# Side-chain substitutions in a minibinder against SixA

The target was SixA from Paraferrimonas, a phosphohistidine phosphatase, and the binder was an 85-residue miniprotein.

Target sequence: MSLFLMRHGDASFNASTDEERTLSETGIRQVNAMGCWLSTQAERFDLVCVSPYLRAQQTWQKLNQSINHQGTVHILDELRPNASADDTADLISAMIELHQSRHTLVVSHMPLLGYLCSELLPGTEPKLFATAAIAKIDKKHDGMMLKMQLPKPSPD

Starting binder: QEEEFTAEEQKQIRDFYKKFFEENIEELREIAESDDKFEKLEDYINNLLSNSNQSEAYKKLKSSLPELDIREEFKFFFREFFRSQ

Folding the sequences together gives this model.
């Protein structure tokens, strides 16, 4: 079982509310790079959960150009920036079990994601995510492993 | 980028927020101790982003570290700073 925790791409402040901030051109390039990387990590995703915030929704939309996910996308209030890491860890774990998910993708925000890592891997300090960064958590027989992947520069 | 924030980059980010919180400690401590700290913190950040002096300091930081979102990092470092007090 692999769980991918992704922070949305870089976003513009040219918006009337925080919820309506959209990806910047930089954010789009970051997310396109990460979509390519995700394609090498899993042939398909069984569970996709995304924050209701527009920048997270756009991140998912761009990722899906590479991933080509055909199933349901779960939009969860528990993935908002200020959501409870305890509650979100419980929810995501329960959804993984319910869906028998082998590859799960979560698109969310800081600070939540930093603390979510600590909830899922007790003893881990809260992580600082760069925009579009992905923490890959692999569940093994006797434990969990975490690796961070940062967006690569666009080759243009 | 293929790596996490470098040690120098992490130090730069942490030093920026530590200095900011130390310089504004009285008001931020009151927020941290309040029952409605989440709403008060949002209001504080909204006012901060309207303040031209604070916006310029952040613009400087972001120009060297474009992978940042001040609204989100502020909340993360606020929680870390007052957890360690």
């Amino acid at each position: 079982m692999s769980l991918f925790l992704m922070r949305h791409g870089d976003a513009s402040f040219n918006a009337s509310t925080d919820e309506e901030r959209t990806l910047s051109e930089t954010g789009i390039r970051q997310v396109n790079a990460m979509g390519c990387w995700l394609s090498t990590q899993a042939e398909r995703f069984d569970l996709v959960c995304v924050s209701p915030y527009l920048r997270a929704q756009q991140t998912w939309q761009k990722l899906n150009q590479s991933i080509n996910h055909q199933g349901t996308v779960h939009i969860l209030d528990e993935l908002r920036p200020n959501a409870s890491a305890d509650d979100t860890a419980d929810l995501i774990s329960a959804m993984i079990e319910l869906h028998q998910s082998r590859h799960t993708l979560v698109v969310s925000h800081m600070p939540l994601l930093g603390y979510l890592c600590s909830e899922l891997l007790p003893g881990t300090e809260p992580k600082l995510f760069a925009t579009a960064a992905i923490a890959k958590i692999d569940k093994k027989h006797d434990g969990m492993m975490l690796k961070m992947q940062l967006p690569k520069p666009s080759p243009d | 980028q293929e790596e996490e924030f470098t040690a120098e980059e992490q130090k730069q980010i942490r030093d920026f927020y530590k200095k900011f919180f130390e310089e504004n400690i009285e008001e931020l401590r009151e927020i941290a101790e309040s029952d409605d700290k989440f709403e008060k913190l949002e209001d504080y950040i909204n006012n901060l982003l309207s303040n031209s002096n604070q916006s310029e300091a952040y613009k400087k930081l972001k120009s060297s570290l474009p992978e940042l979102d001040i609204r989100e990092e502020f909340k993360f470092f606020f929680r870390e700073f007052f957890r360690s007090q």

The site on the target included a basic pocket formed by R7, H8, R55 and H109, with D10, F13, D18 and R21 nearby. Beside it ran a largely nonpolar surface, from M110, P111 and Y115 through L128 to the strand carrying M148. The binder faced this site with its fourth helix, the preceding loop and its N-terminus.

All structures and binding effects here were model predictions, and experiments might disagree. Each step was compared with the baseline, the best design up to that point.

## Step 1: Q1->Y and D69->M

With Q1->Y and D69->M, the binder ranked far worse, and the model could not place it reliably. Binder Q1 had made no steady contact, whereas D69 had formed a salt bridge with target R21. Methionine cannot pair with that charge, a plausible cause, although the two substitutions were not separated.

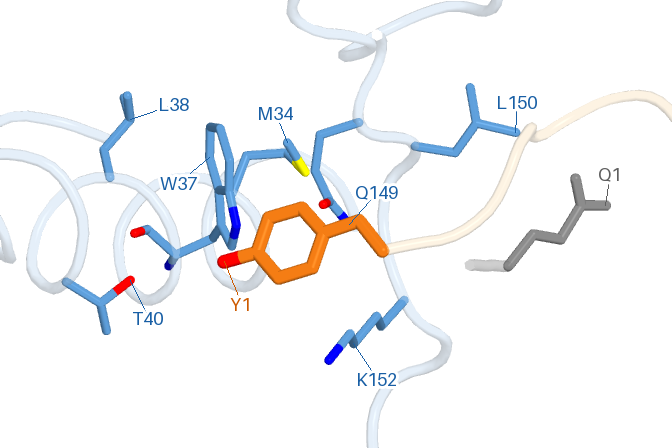
Q1->Y overlaid on the baseline pose near target W37, L150 and K152, with the old side chain gray, the new one orange and target residues blue. The close-ups each come from a single predicted structure, whose polar contacts are dashed; only those that persist from model to model count as bonds in the text.

## Step 2: E72->L and R79->N

Substituting E72->L and R79->N in the fourth helix gave far worse predicted binding and an uncertain pose. Binder E72 had formed salt bridges with target R7 and R55, and hydrogen bonds with H8, H109 and the M110 backbone. Leucine can supply none of these and probably left the polar pocket unsatisfied. Shortening binder R79 may also have cost its packing on target Y115.

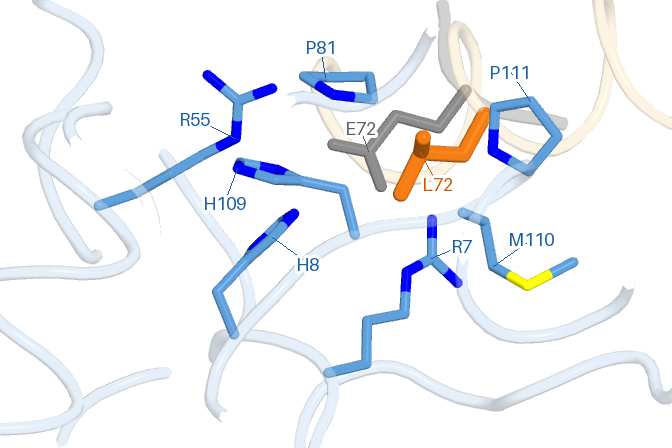
E72->L overlaid on the baseline pose among target R7, H8, R55 and H109.

## Step 3: K75->R and F77->S

The variant carrying K75->R and F77->S ranked far worse, with no dependable placement. Binder K75 had rested on target P111, and F77 on target L128. Arginine kept the charge but added a bulkier tip, while serine removed a ring suited to covering leucine. Either could have been responsible.

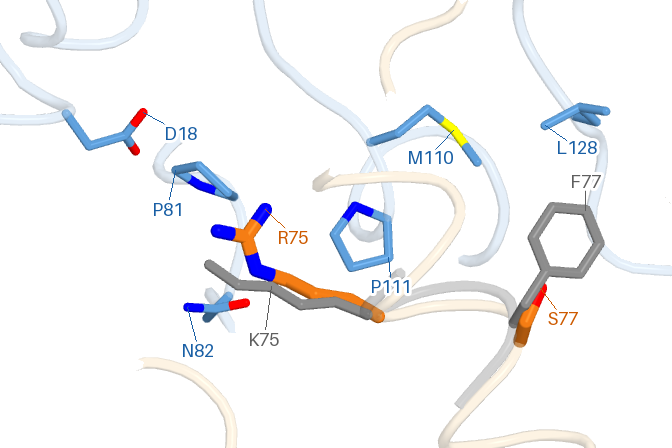
K75->R and F77->S overlaid on the baseline pose near target P111 and L128.

## Step 4: F76->P, E80->L and R83->K

Together, F76->P, E80->L and R83->K were predicted to bind far worse and left the pose unresolved. Binder F76 had covered target M110, P111, Y115, P126 and L128. Proline removed that ring and, lacking a backbone amide hydrogen, may have distorted the helix. Leucine could not replace the hydrogen bond from binder E80 to target Y115, and lysine might not have matched the reach of binder R83 toward target E125.

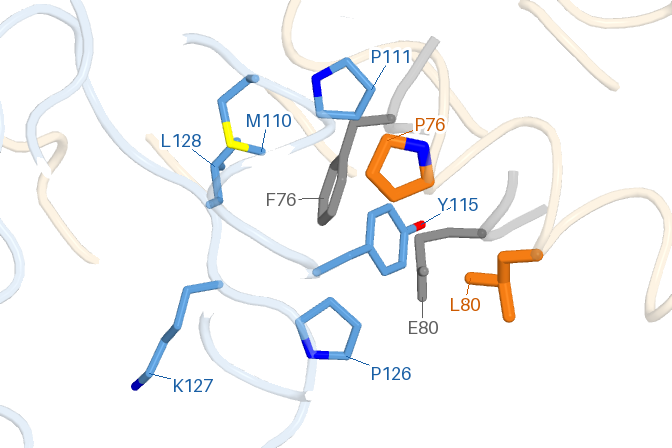
F76->P and E80->L overlaid on the baseline pose beside target M110, Y115 and L128.

## Step 5: E4->D, F5->V and F38->D

After E4->D, F5->V and F38->D, the design ranked about the same, so the baseline was retained. Binder E4 had packed on target M148, F5 on L128 and A130, and F38 had grazed N82. None of their replacements held a steady contact, and binder E67 lost its hold on target A130 and T131. New packing of binder Q10 on target L128 and binder E80 on target P126 may have compensated.

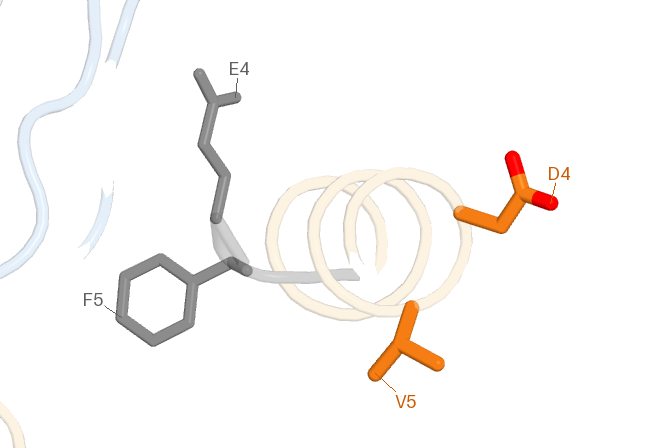
F5->V and E4->D, with the old binder overlaid on the new pose and no target residue close enough to draw.

## Step 6: R71->K and F76->L

Predicted binding was far worse with R71->K and F76->L, and no convincing complex emerged. Binder R71 had formed a salt bridge with target D18, and lysine offered the same charge with fewer hydrogen-bond donors. Leucine kept position 76 nonpolar but may have been too small for the surface between target M110 and L128. Preserving chemical class at both positions was not enough.

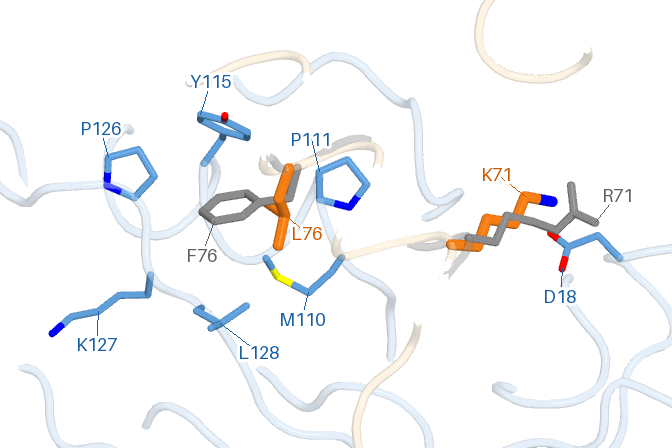
F76->L and R71->K overlaid on the baseline pose near target D18, M110, Y115 and L128.

## Step 7: K62->L and E80->D

The pair K62->L and E80->D ranked worse, and its placement was doubtful. Leucine removed the charge that had paired binder K62 with target D10. Aspartate, one methylene shorter than binder E80, may have fallen short of target Y115.

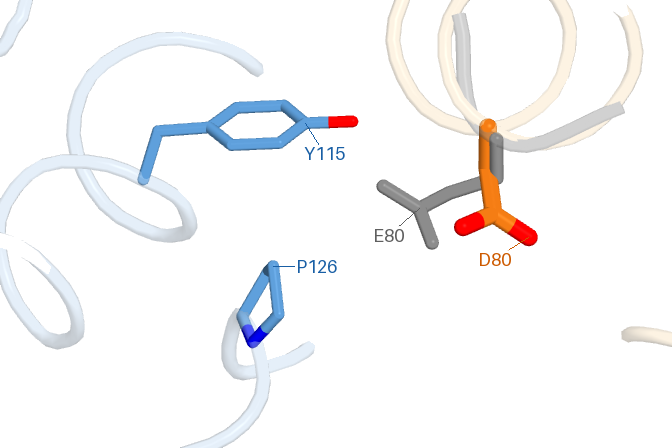
E80->D beside target Y115 and P126.

## Step 8: E2->N, E4->N and I70->A

With E2->N, E4->N and I70->A, the binder was predicted to bind better and became the baseline. Binder N4 still packed on target M148 and added hydrogen bonds to the backbone of L128 and A130. An amide can donate hydrogen bonds, unlike a carboxylate, which may explain the gain. Binder position 2 still only brushed the target near L150, as did position 70 at target F13, but neither substitution could be ruled out.

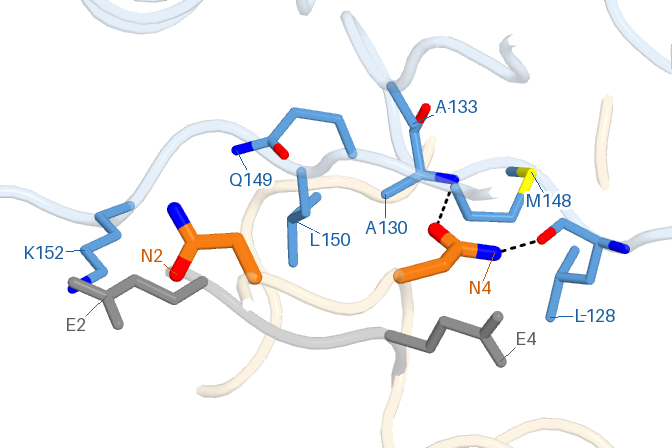
E4->N and E2->N near target L128, A130, M148 and L150.

## Step 9: F5->W, E67->D and E72->P

Combining F5->W, E67->D and E72->P produced a far worse ranking and no trustworthy pose. Proline removed the carboxylate from the basic pocket, probably the main loss. The other substitutions enlarged binder F5, which had lain on target L128 and A130, and shortened binder E67, which had packed on A130 and bonded backbone to backbone with T131.

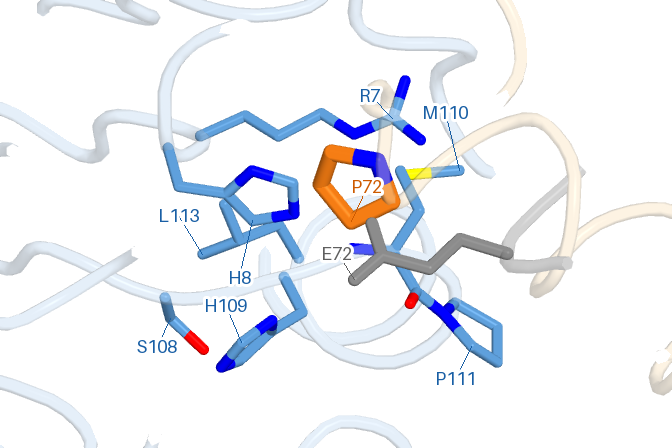
E72->P overlaid on the baseline pose among target R7, H8 and H109.

## Step 10: N2->S and R71->Y

The binder bearing N2->S and R71->Y ranked worse. Binder S2 gained a hydrogen bond to the backbone of target P151 and packed on K152. Binder Y71 packed on target F13 but gave up the salt bridge with D18, which now lay near the similarly charged binder E42. The poorer charge pairing may have outweighed the new contacts.

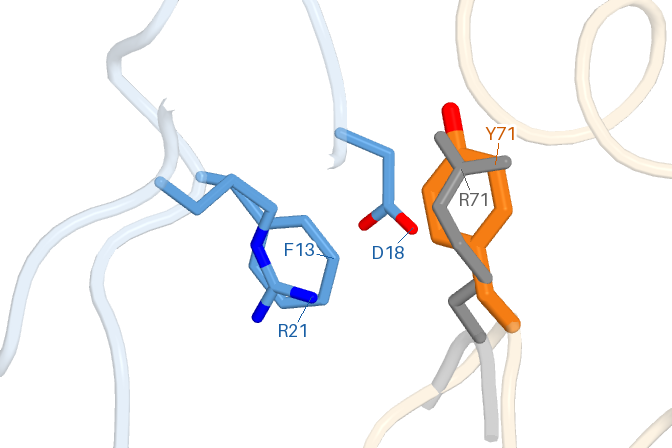
R71->Y among target F13, D18 and R21.

## Step 11: K62->N and D69->Y

Introducing K62->N and D69->Y made predicted binding far worse and the binder's position uncertain. Both replacements were neutral, removing the charges that had paired with target D10 and R21. Alongside steps 1 and 7, this suggested that these salt bridges mattered, although neither was removed alone.

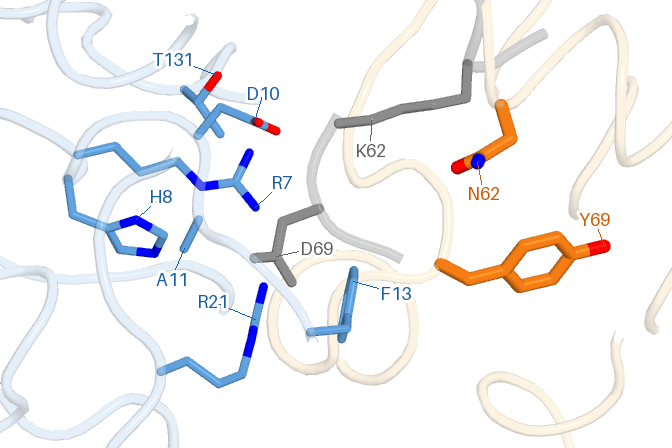
D69->Y and K62->N overlaid on the baseline pose near target D10, F13 and R21.

## Step 12: Q1->S and E73->D

The substitutions Q1->S and E73->D ranked far better and were carried forward. Binder Q1 had packed on target K147 in the baseline, while S1 made no steady contact. Binder D73 preserved the salt bridge with target R7 using a shorter side chain. Binder R71 gained packing on target F13 and no longer sat close to the positive R21. That adjustment may have helped, but the contacts did not clearly explain so large a gain.

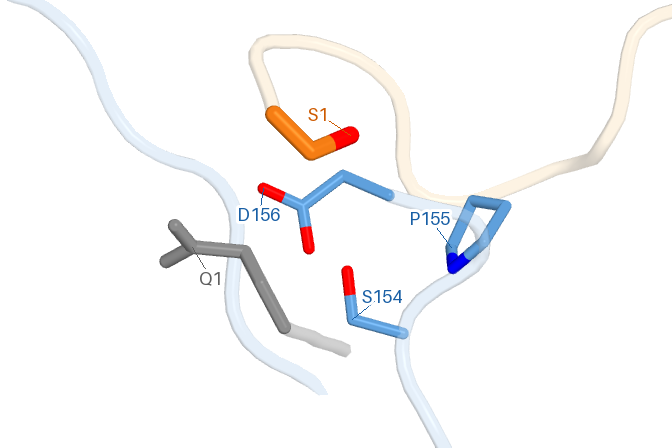
Q1->S near target S154, P155 and D156, with the old binder overlaid on the new pose.

## Step 13: N2->I and E72->S

With N2->I and E72->S, the design was predicted to bind far worse and lacked a credible pose. Binder N2 had only skimmed target L146, K147 and M148, making position 72 the likelier cause. Serine is polar, but it has neither the charge nor the length to bridge target R7 and R55.

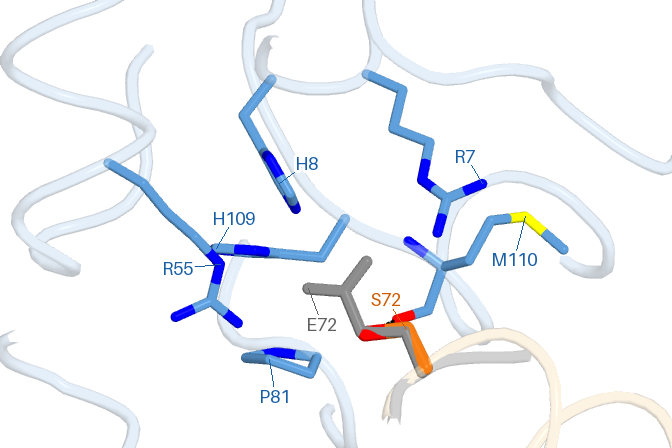
E72->S among target R7, H8, R55 and H109.

## Step 14: E3->F, E72->D and E80->R

A far worse ranking followed E3->F, E72->D and E80->R. Binder D72 kept the salt bridge with target R55 and packing on M110, but lost R7, both histidines and the backbone hydrogen bond, and lay near the negative D18. Charge without sufficient reach appeared inadequate.

Binder F3 traded a salt bridge with target K127 for packing on Q149, L150 and K152, while binder R80 exchanged target Y115 for a salt bridge with E125. Binder N4 also lost contacts, and R71 again approached target R21, so the decline could not be assigned to position 72 alone.

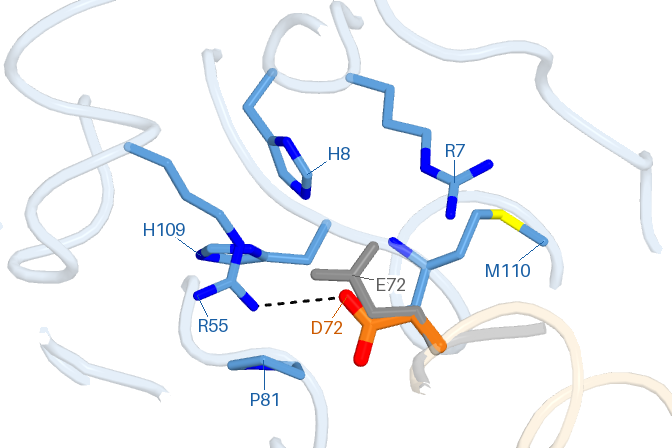
E72->D among target R7, H8, R55 and H109.

## Step 15: N4->W and K75->M

The design with N4->W and K75->M was predicted to bind better and replaced the baseline. Binder W4 gave up asparagine's hydrogen bonds but formed one to the backbone of target Q149. It packed on target F129, M148 and L150, as N4 had, and extended to L128, A133, I134 and A135, a nonpolar patch suited to a broad indole ring. Binder M75 kept the packing on target P111 without a charge, and binder D73 gained contact with target L128. The wider burial probably helped, although tryptophan was not tested alone.

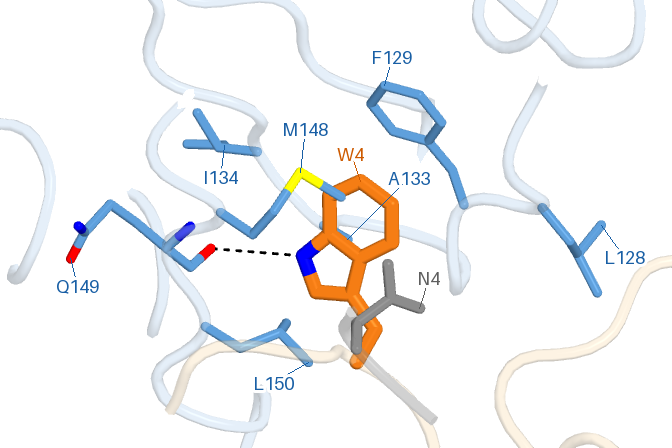
N4->W against target L128, F129, A133, I134, M148 and L150.

## The resulting design

The best design came from step 15. It ranked far better than the start and had a confidently predicted interface, carrying Q1->S, E2->N, E4->W, I70->A, E73->D and K75->M.

Final binder: SNEWFTAEEQKQIRDFYKKFFEENIEELREIAESDDKFEKLEDYINNLLSNSNQSEAYKKLKSSLPELDAREDFMFFFREFFRSQ

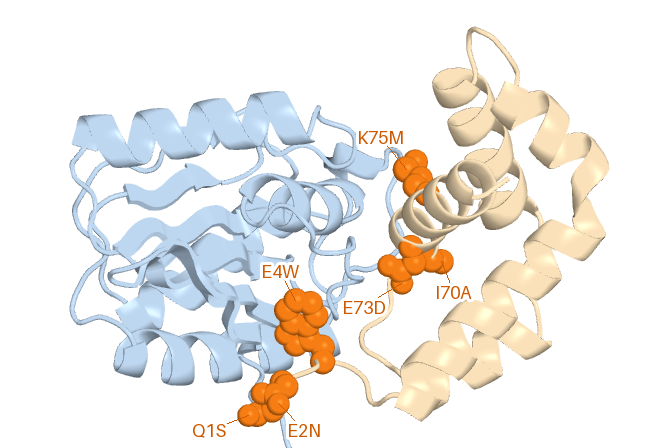
The final complex, with the target pale blue, the binder pale orange and side chains differing from the start as orange spheres.

## What the predictions favored against SixA

The predictions favored glutamate at binder position 72, long enough to engage target R7, R55, H8 and H109 together. Every variant replacing it ranked far worse, even with aspartate, although each also carried other substitutions. At neighboring position 73, the shorter aspartate sufficed to pair with target R7.

On the nonpolar surface, they favored broad rings: binder F76 across target M110, P111 and Y115, F77 on L128, and W4 between F129 and M148. Methionine at binder position 75 suited target P111.

Around the rim, the preferred designs kept binder K62, D69, R71 and R83 opposite target D10, R21, D18 and E125, respectively, with binder E80 and R79 against target Y115. The results argued against neutralizing these salt bridges, shrinking F76, placing proline in the fourth helix, or assuming that a side chain of the same charge would make the same contacts.